# Editing a minibinder against a bacterial YkgJ family cysteine cluster protein

Target sequence: MENEWIPLSPDDAFTFACRPGGVCFNDCCRDLNQFLTPYDILRLKNRLGLPSDVFLERYTVTHIGPETGLPVVVLRQDSASGMTCPFVSDKGCTVYADRPSSCRAYPLARLASRSRETGQITERYALIREPHCKGFREGERRTVRGWIEEQGLPVYNEMNDRLMEIIGLKARCHPQPLDVRERHLFHLAAYDLDAFRRQAVENDLLKDLASLPHGPAVADIDDETLLRFSLDWLKRTLFLQAGGGTS

Starting binder: MKKLKKKLKKLKKFLEENGFTLIMFSFVPDIDIFLQQLSNAKVPEDKIDEIIDEIFKEFKKEKK

Here is the predicted structure of the unmutated complex.
């Protein structure tokens, strides 16, 4: 039985609930190329109380996206246990409050584009309806907009759209593959935020940005503010650098 | 899936040429990874094909 794809506007309504322990609750946890955005990683490492490098080593594998040529981070699976998400349990998701963007948006898929001229973002949504999932019959009726708010998606969407702007710049301004140093810097700024912070403190990385509102020690900046700065730093360092030459 | 990949590359190129930056599904902009996510969600290929065509139509209207 194949799933339905139903385009929805933000004010269109759908019915859904996901019950702990239900078959459809665990099905997305089993279909397992769970890609993590920078903000997903930030939320998960803090939920687990881990430095970002420890989280990345323990729970993820990094690949190069075949089309973009950029590092992508995927949750590590345990093949001995049937290729399940490391956070699934008998009682549900152990990191539910900080689950990744795609798990959080489920059952919605989001497509977004930005006009470079106006900066306006256009969003499209679709419901991916699984015919055997009881959640589509037994939940509350709400709009797409209501679901996005209920799931806490606005901050995830905002942060993730920042990464997509960088990827668009890479495609336009840096069509050549990243070299080893550039891949390292991308990984550091996008994914390994605690290591980025340490290098910013030790090597004055953020000094050149001169944009810190208070001039406080970078050690004291909260993670969300630091992620915004690290992504902006990455954009300027790799894709807007004044050197003029190709990498 | 090769046919769908080619269609998505055309869409992405069209949007870039017309002043848009595409911010893909589930915050994963790589076309191969996006198609894998749709396959994992068990969306039929013919339905995906229709969706791509609808997206093309909509952005052509926005351009005008």
């Amino acid at each position: 039985m194949e799933n339905e794809w139903i385009p929805l506007s933000p004010d269109d309504a759908f019915t859904f609930a996901c019950r702990p322990g239900g078959v459809c609750f665990n099905d997305c946890c089993r279909d397992l190329n769970q890609f993590l955005t920078p903000y997903d990683i930030l939320r998960l490492k803090n939920r687990l109380g881990l430095p970002s490098d420890v989280f990345l080593e323990r729970y993820t594998v990094t690949h190069i996206g075949p089309e973009t040529g950029l590092p992508v981070v995927v949750l590590r699976q345990d093949s001995a246990s049937g290729m399940t998400c490391p956070f699934v349990s008998d009682k549900g998701c152990t990191v539910y409050a900080d689950r990744p963007s795609s798990c959080r948006a489920y059952p919605l898929a989001r497509l977004a584009s930005r006009s470079r001229e106006t900066g306006q973002i256009t969003e499209r949504y679709a419901l991916i309806r699984e015919p055997h999932c009881k959640g589509f019959r037994e939940g509350e009726r709400r709009t797409v907009r209501g679901w996005i708010e209920e799931q806490g998606l606005p901050v995830y969407n905002e942060m993730n759209d920042r990464l997509m702007e960088i990827i668009g710049l890479k495609a336009r301004c840096h069509p050549q593959p990243l070299d080893v140093r550039e891949r390292h810097l991308f990984h550091l700024a996008a994914y390994d935020l605690d290591a980025f912070r340490r290098q910013a403190v030790e090597n004055d990385l953020l000094k050149d940005l001169a944009s810190l509102p208070h001039g406080p020690a970078v050690a004291d900046i909260d993670d969300e503010t630091l992620l915004r700065f690290s992504l902006d730093w990455l954009k300027r360092t790799l894709f807007l650098q004044a050197g003029g030459g190709t990498s | 899936m090769k046919k769908l990949k080619k269609k998505l590359k055309k869409l992405k190129k069209f949007l870039e040429e017309n002043g848009f930056t595409l911010i893909m599904f589930s915050f994963v902009p790589d076309i191969d990874i996006f198609l894998q996510q749709l396959s994992n969600a068990k969306v039929p290929e013919d339905k995906i094909d229709e969706i791509i065509d609808e997206i093309f139509k909509e952005f052509k209207k926005e351009k005008k």

All structures and binding outcomes here are predictions, with no experimental measurements behind them.

## Round 1: I31K

I31K ranked lower than the starting design and was dropped. Binder Ile31, in helix 2, had rested against target Glu67. Lysine might seem a natural partner for that acid, but the variant could not be placed reliably, leaving the loss unexplained.

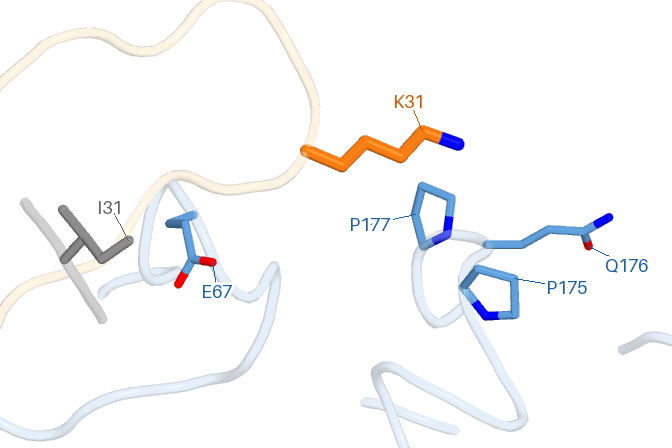
I31K overlaid on the earlier pose near target Glu67, with the old side chain gray, the new one orange and target residues blue. The close-ups each come from a single predicted structure, whose polar contacts are dashed; the description keeps to bonds found in a majority of the models.

## Round 2: I23V

I23V left the ranking essentially unchanged and was not kept. In the binder's strand, Ile23 had made a backbone hydrogen bond with target Ala112 and touched Ala112, Asp161 and Met164. The smaller valine retained only Met164, suggesting that the other contacts were dispensable at this stage.

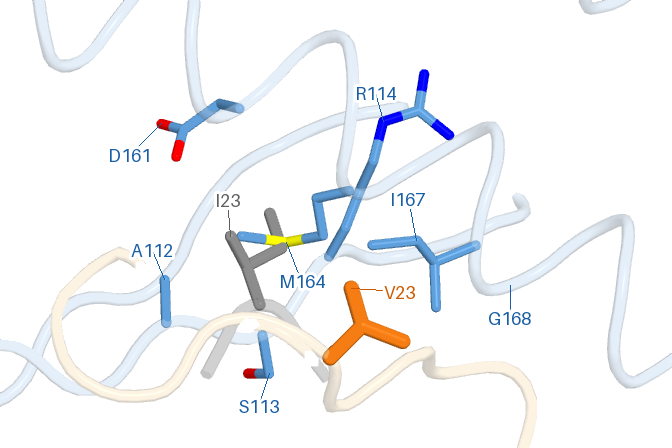
I23V beside target Ala112, Asp161 and Met164.

## Round 3: K47Q

K47Q gave a better predicted binder, which became the working design. Lys47, in binder helix 3, had leaned on target Trp5. Glutamine instead lay against target Glu4 and hydrogen-bonded to the Trp5 backbone, while binder Ile48 gained contact with the tryptophan. The amide probably helped anchor this helix.

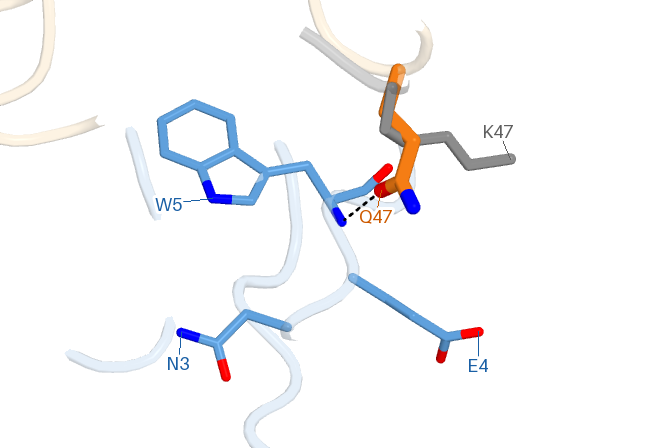
K47Q beside target Asn3, Glu4 and Trp5.

## Round 4: F20Q, S26N, I33L and D46K

Together, F20Q, S26N, I33L and D46K ranked higher and were carried forward. In the binder's strand, Gln20 traded phenylalanine's contacts with target Arg114 and Arg116 for a hydrogen bond to Ser113. In helix 2, Leu33 kept target Phe35 and Pro66 and added Val72, extending a nonpolar patch. Binder Asn26 preserved serine's bonds to the target Arg110 backbone, and position 46 had no lasting contact either way. No single edit could be credited.

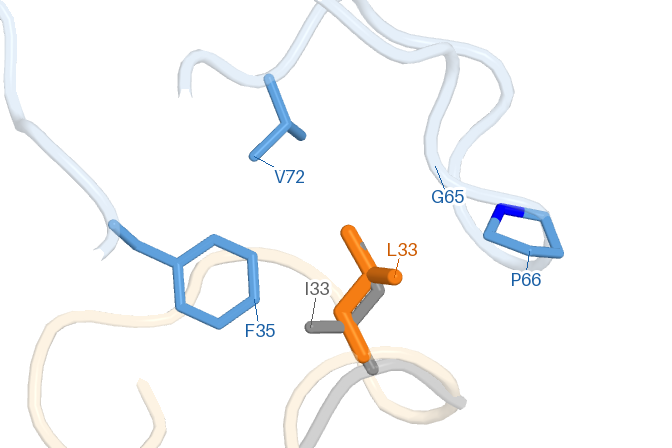
I33L among target Phe35, Gly65, Pro66 and Val72.

## Round 5: L38V

With L38V, the design ranked about level, so leucine stayed. Shortening this helix 2 side chain removed its contact with target Trp5, perhaps at little cost because other binder residues also covered the ring.

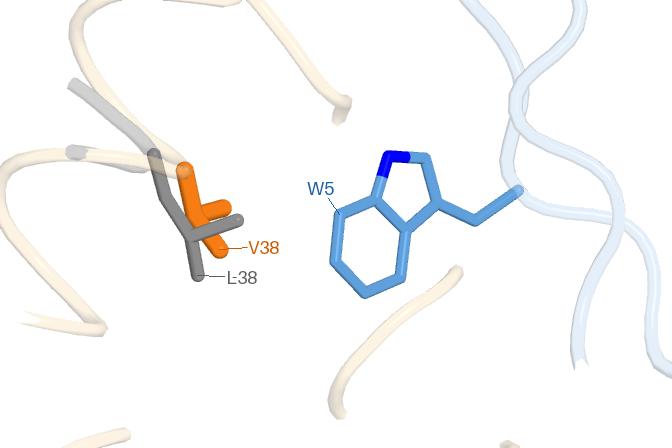
L38V near target Trp5.

## Round 6: I23Q

I23Q ranked higher and joined the working design. Binder Ile23 had by now settled against target Met164 and Ile167, whereas glutamine met Ile167 and Gly168. A longer side chain with a polar tip may have suited this helix surface, but no new hydrogen bond appeared to explain the gain.

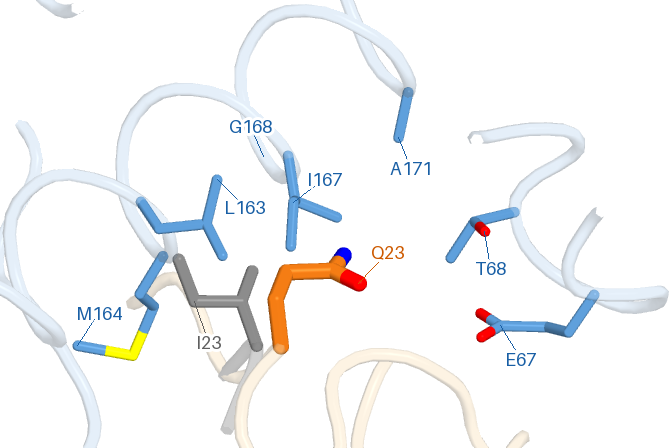
I23Q near target Met164, Ile167 and Gly168.

## Round 7: E16D and F59Y

The pair E16D and F59Y made a better predicted binder and was retained. In binder helix 1, the shorter Asp16 preserved the salt bridges to target Arg116 and Arg172. In helix 3, Phe59 had only grazed target Arg124, and tyrosine found no consistent partner. Binder Gln23 gained a hydrogen bond to target Glu67, but the edited sites themselves offered little explanation.

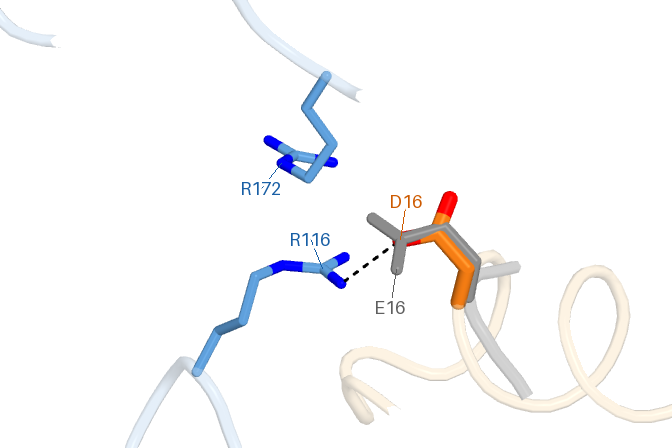
E16D beside target Arg116 and Arg172.

## Round 8: Q20F, Q23I, V43S and I55V

Combining Q20F, Q23I, V43S and I55V produced a far poorer predicted binder, and the set was discarded. The restored Phe20 and Ile23 lay along the target strand around Arg114, but the binder shifted and lost hydrogen bonds to target Glu67 and Arg110. Binder Ser43, in a loop, let go of target Trp5, and Val55 in helix 3 no longer reached target Arg124. Lost packing at those sites may have outweighed the added strand contacts.

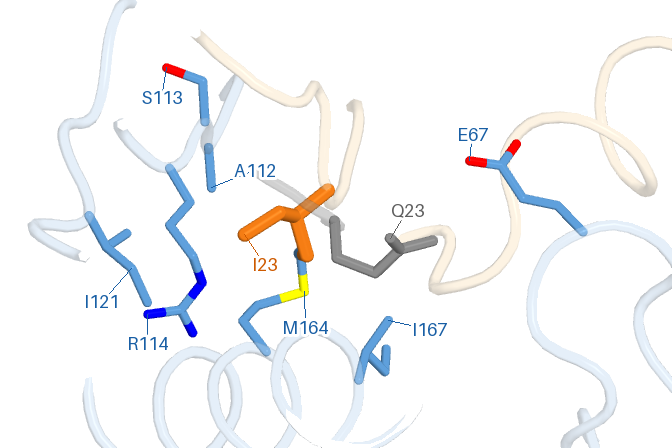
Q23I among target Glu67, Ala112, Arg114 and Met164.

## Round 9: Q20Y, I31M, D32Y and L38A

Q20Y, I31M, D32Y and L38A ranked lower as a group and were not adopted. Binder Tyr20 added contact with target Arg114, and Met31 engaged target Glu67 as isoleucine had. Also in helix 2, Tyr32 lost aspartate's hydrogen bond to the Glu67 backbone, and Ala38 fell short of target Trp5. Either loss could have contributed, although giving up that Trp5 contact had been tolerated in round 5.

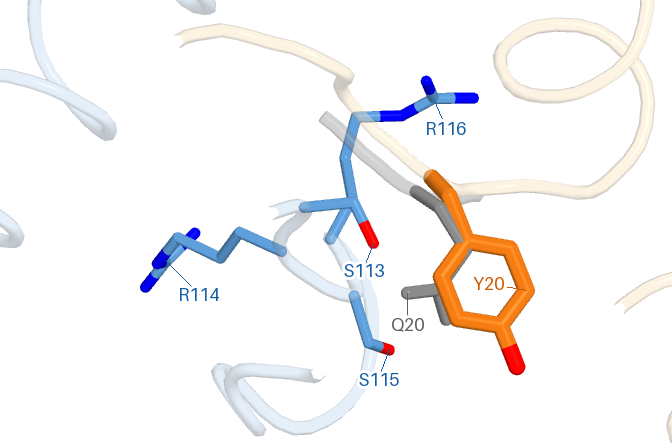
Q20Y alongside target Ser113 through Arg116.

## Round 10: F34K and L38F

F34K with L38F ranked far lower, and neither was kept. Both helix 2 positions had touched target Trp5, and both lost it. Since L38V had been neutral, suspicion fell on the charge at 34 or the extra bulk at 38, but the two were not tested separately.

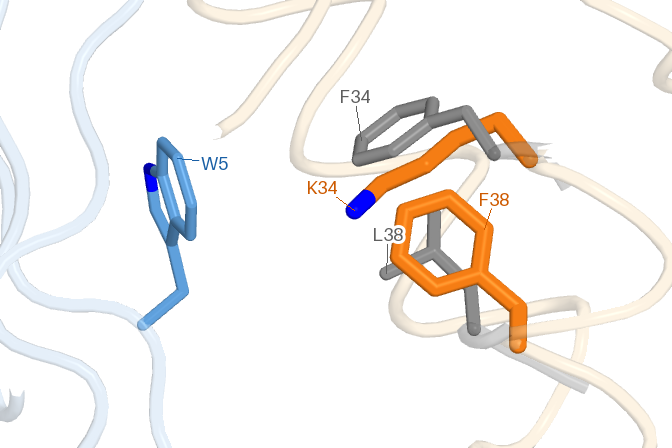
F34K and L38F near target Trp5.

## Round 11: P29F

A much poorer predicted binder resulted from P29F, so proline stayed. Pro29, in the loop after the binder's strand, had only brushed target Thr68, Val72 and Ile167. Phenylalanine just skimmed target Glu67, the binder moved, and its Asp16 lost the salt bridge to target Arg116. Proline's rigid ring probably mattered more for loop shape than for direct contact.

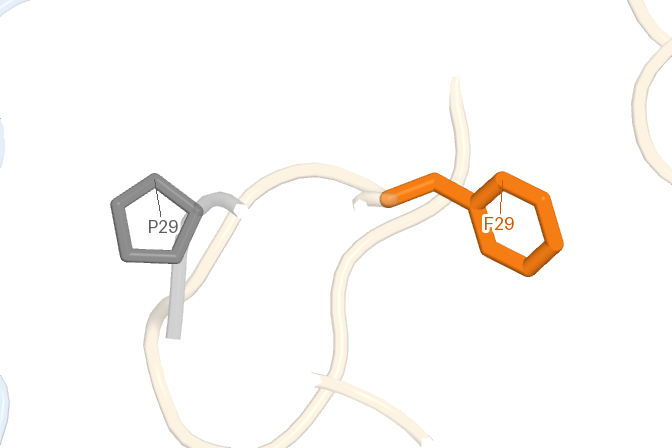
P29F with the old binder overlaid on the new pose and no target residue close enough to draw.

## Round 12: T21S and I55E

T21S plus I55E ranked lower and was set aside. In the binder's strand, Ser21 kept the backbone bond to target Arg114 but, lacking threonine's methyl group, lost Met164. Binder Glu55 and Glu62 both gained salt bridges to target Arg124. Those charge pairs apparently did not offset the other changes, which included binder Ile51 leaving target Pro7.

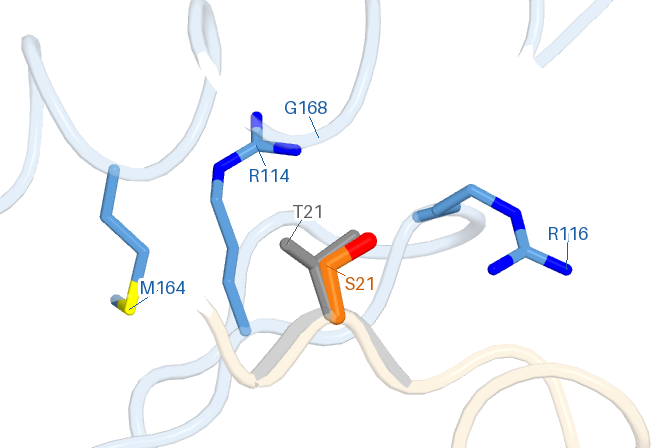
T21S near target Arg114 and Met164.

## Round 13: F27P

F27P ranked far below the working design and was rejected. From the binder's central loop, Phe27 had nestled against target Ser101, Ser102, Ala105 and Arg110. Proline kept the serines and added Thr37 but lost the other two. The site likely favored the aromatic ring's reach, and proline may also have strained the loop.

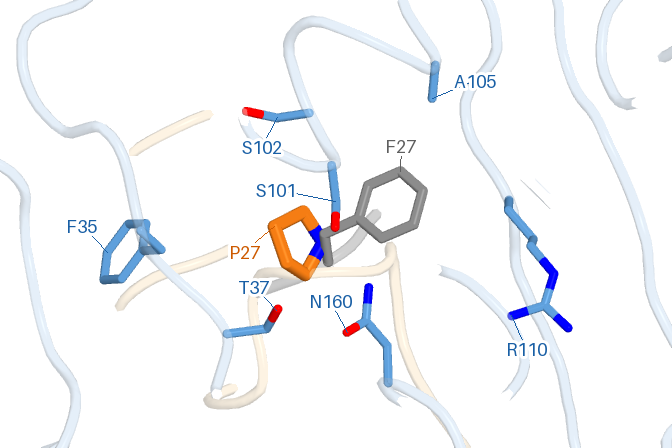
F27P among target Thr37, Ser101, Ser102, Ala105 and Arg110.

## Round 14: M24Y and I48V

M24Y and I48V yielded a poorer predicted binder and were dropped. Just past the binder's strand, Tyr24 gained hydrogen bonds to the backbones of target Ala112 and Asn160 but gave up methionine's contact with Met164. In helix 3, the shorter Val48 lost target Trp5. The new polar bonds seemingly failed to repay the nonpolar losses.

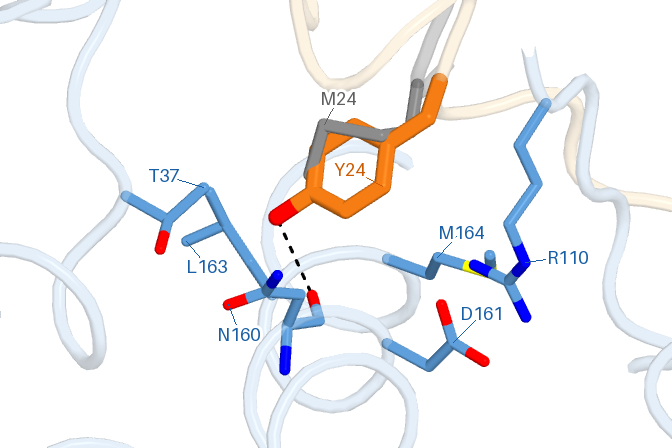
M24Y beside target Asn160, Leu163 and Met164.

## Round 15: M24Q, L38A, I51N and E58A

The variant carrying M24Q, L38A, I51N and E58A ranked much lower and went no further. Binder Gln24 exchanged packing against target Asn160, Leu163 and Met164 for a bond to the Asn160 backbone. In the binder's helices, Ala38 lost target Trp5, Asn51 only lightly met target Trp5 and Pro7, and Ala58 gave up the salt bridge to target Arg124. The damage may have been cumulative.

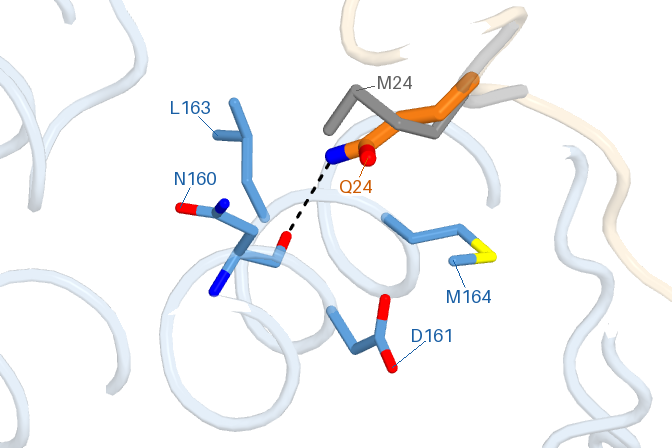
M24Q beside target Asn160, Leu163 and Met164.

## Round 16: T21D, I51V and E58Q

T21D, I51V and E58Q ranked higher together and were kept. Binder Asp21 held on to target Arg114 and Met164 while adding salt bridges to Arg116 and Arg172, a plausible but unisolated source of the gain. In helix 3, Val51 touched target Trp5 as well as Pro7, and Gln58 replaced the salt bridge to target Arg124 with a hydrogen bond. Binder Gln23 paired with the target Ala112 backbone and released Glu67, so the Glu67 bond, also lost in many poorer variants, appeared inessential.

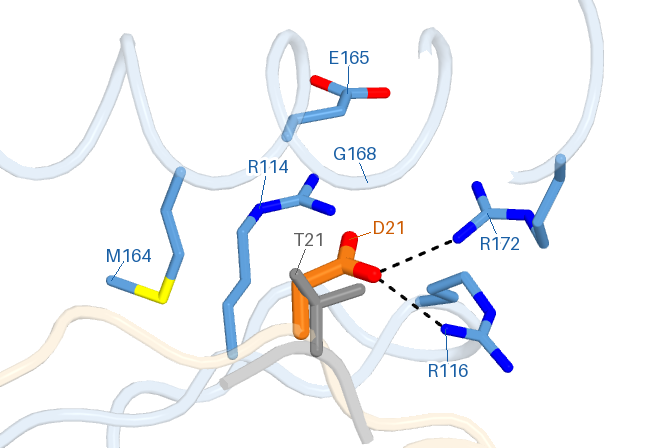
T21D among target Arg114, Arg116, Met164 and Arg172.

## The final design

The round 16 design was the best overall, ranking far higher than the start with a confidently predicted interface. It carried E16D, F20Q, T21D, I23Q, S26N, I33L, D46K, K47Q, I51V, E58Q and F59Y.

Final sequence: MKKLKKKLKKLKKFLDENGQDLQMFNFVPDIDLFLQQLSNAKVPEKQIDEVIDEIFKQYKKEKK

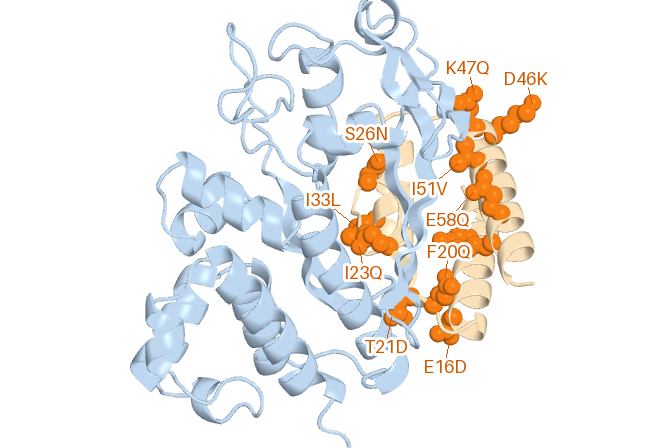
The final complex, with the target pale blue, the binder pale orange and side chains changed from the start as orange spheres.

## What this target wants

The predictions favored a binder strand paired through positions 21 and 23 with the backbone of target Arg114 and Ala112. Glutamine was preferred at binder position 23, and aspartates at 16 and 21 complemented the target's Arg116 and Arg172 patch. Around target Trp5 and Pro7, the favored design placed nonpolar side chains at 25, 43, 48 and 51, with glutamine at 47 bonding to the target backbone. It also had an aromatic ring at 27, proline at 29 and leucine at 33, the last against target Phe35 and Val72.

The predictions disfavored F27P, P29F and I31K individually. Combined edits also cautioned against making binder positions 24, 34, 43, 51 or 55 more polar, and suggested that extra hydrogen bonds or salt bridges seldom compensated for lost nonpolar packing.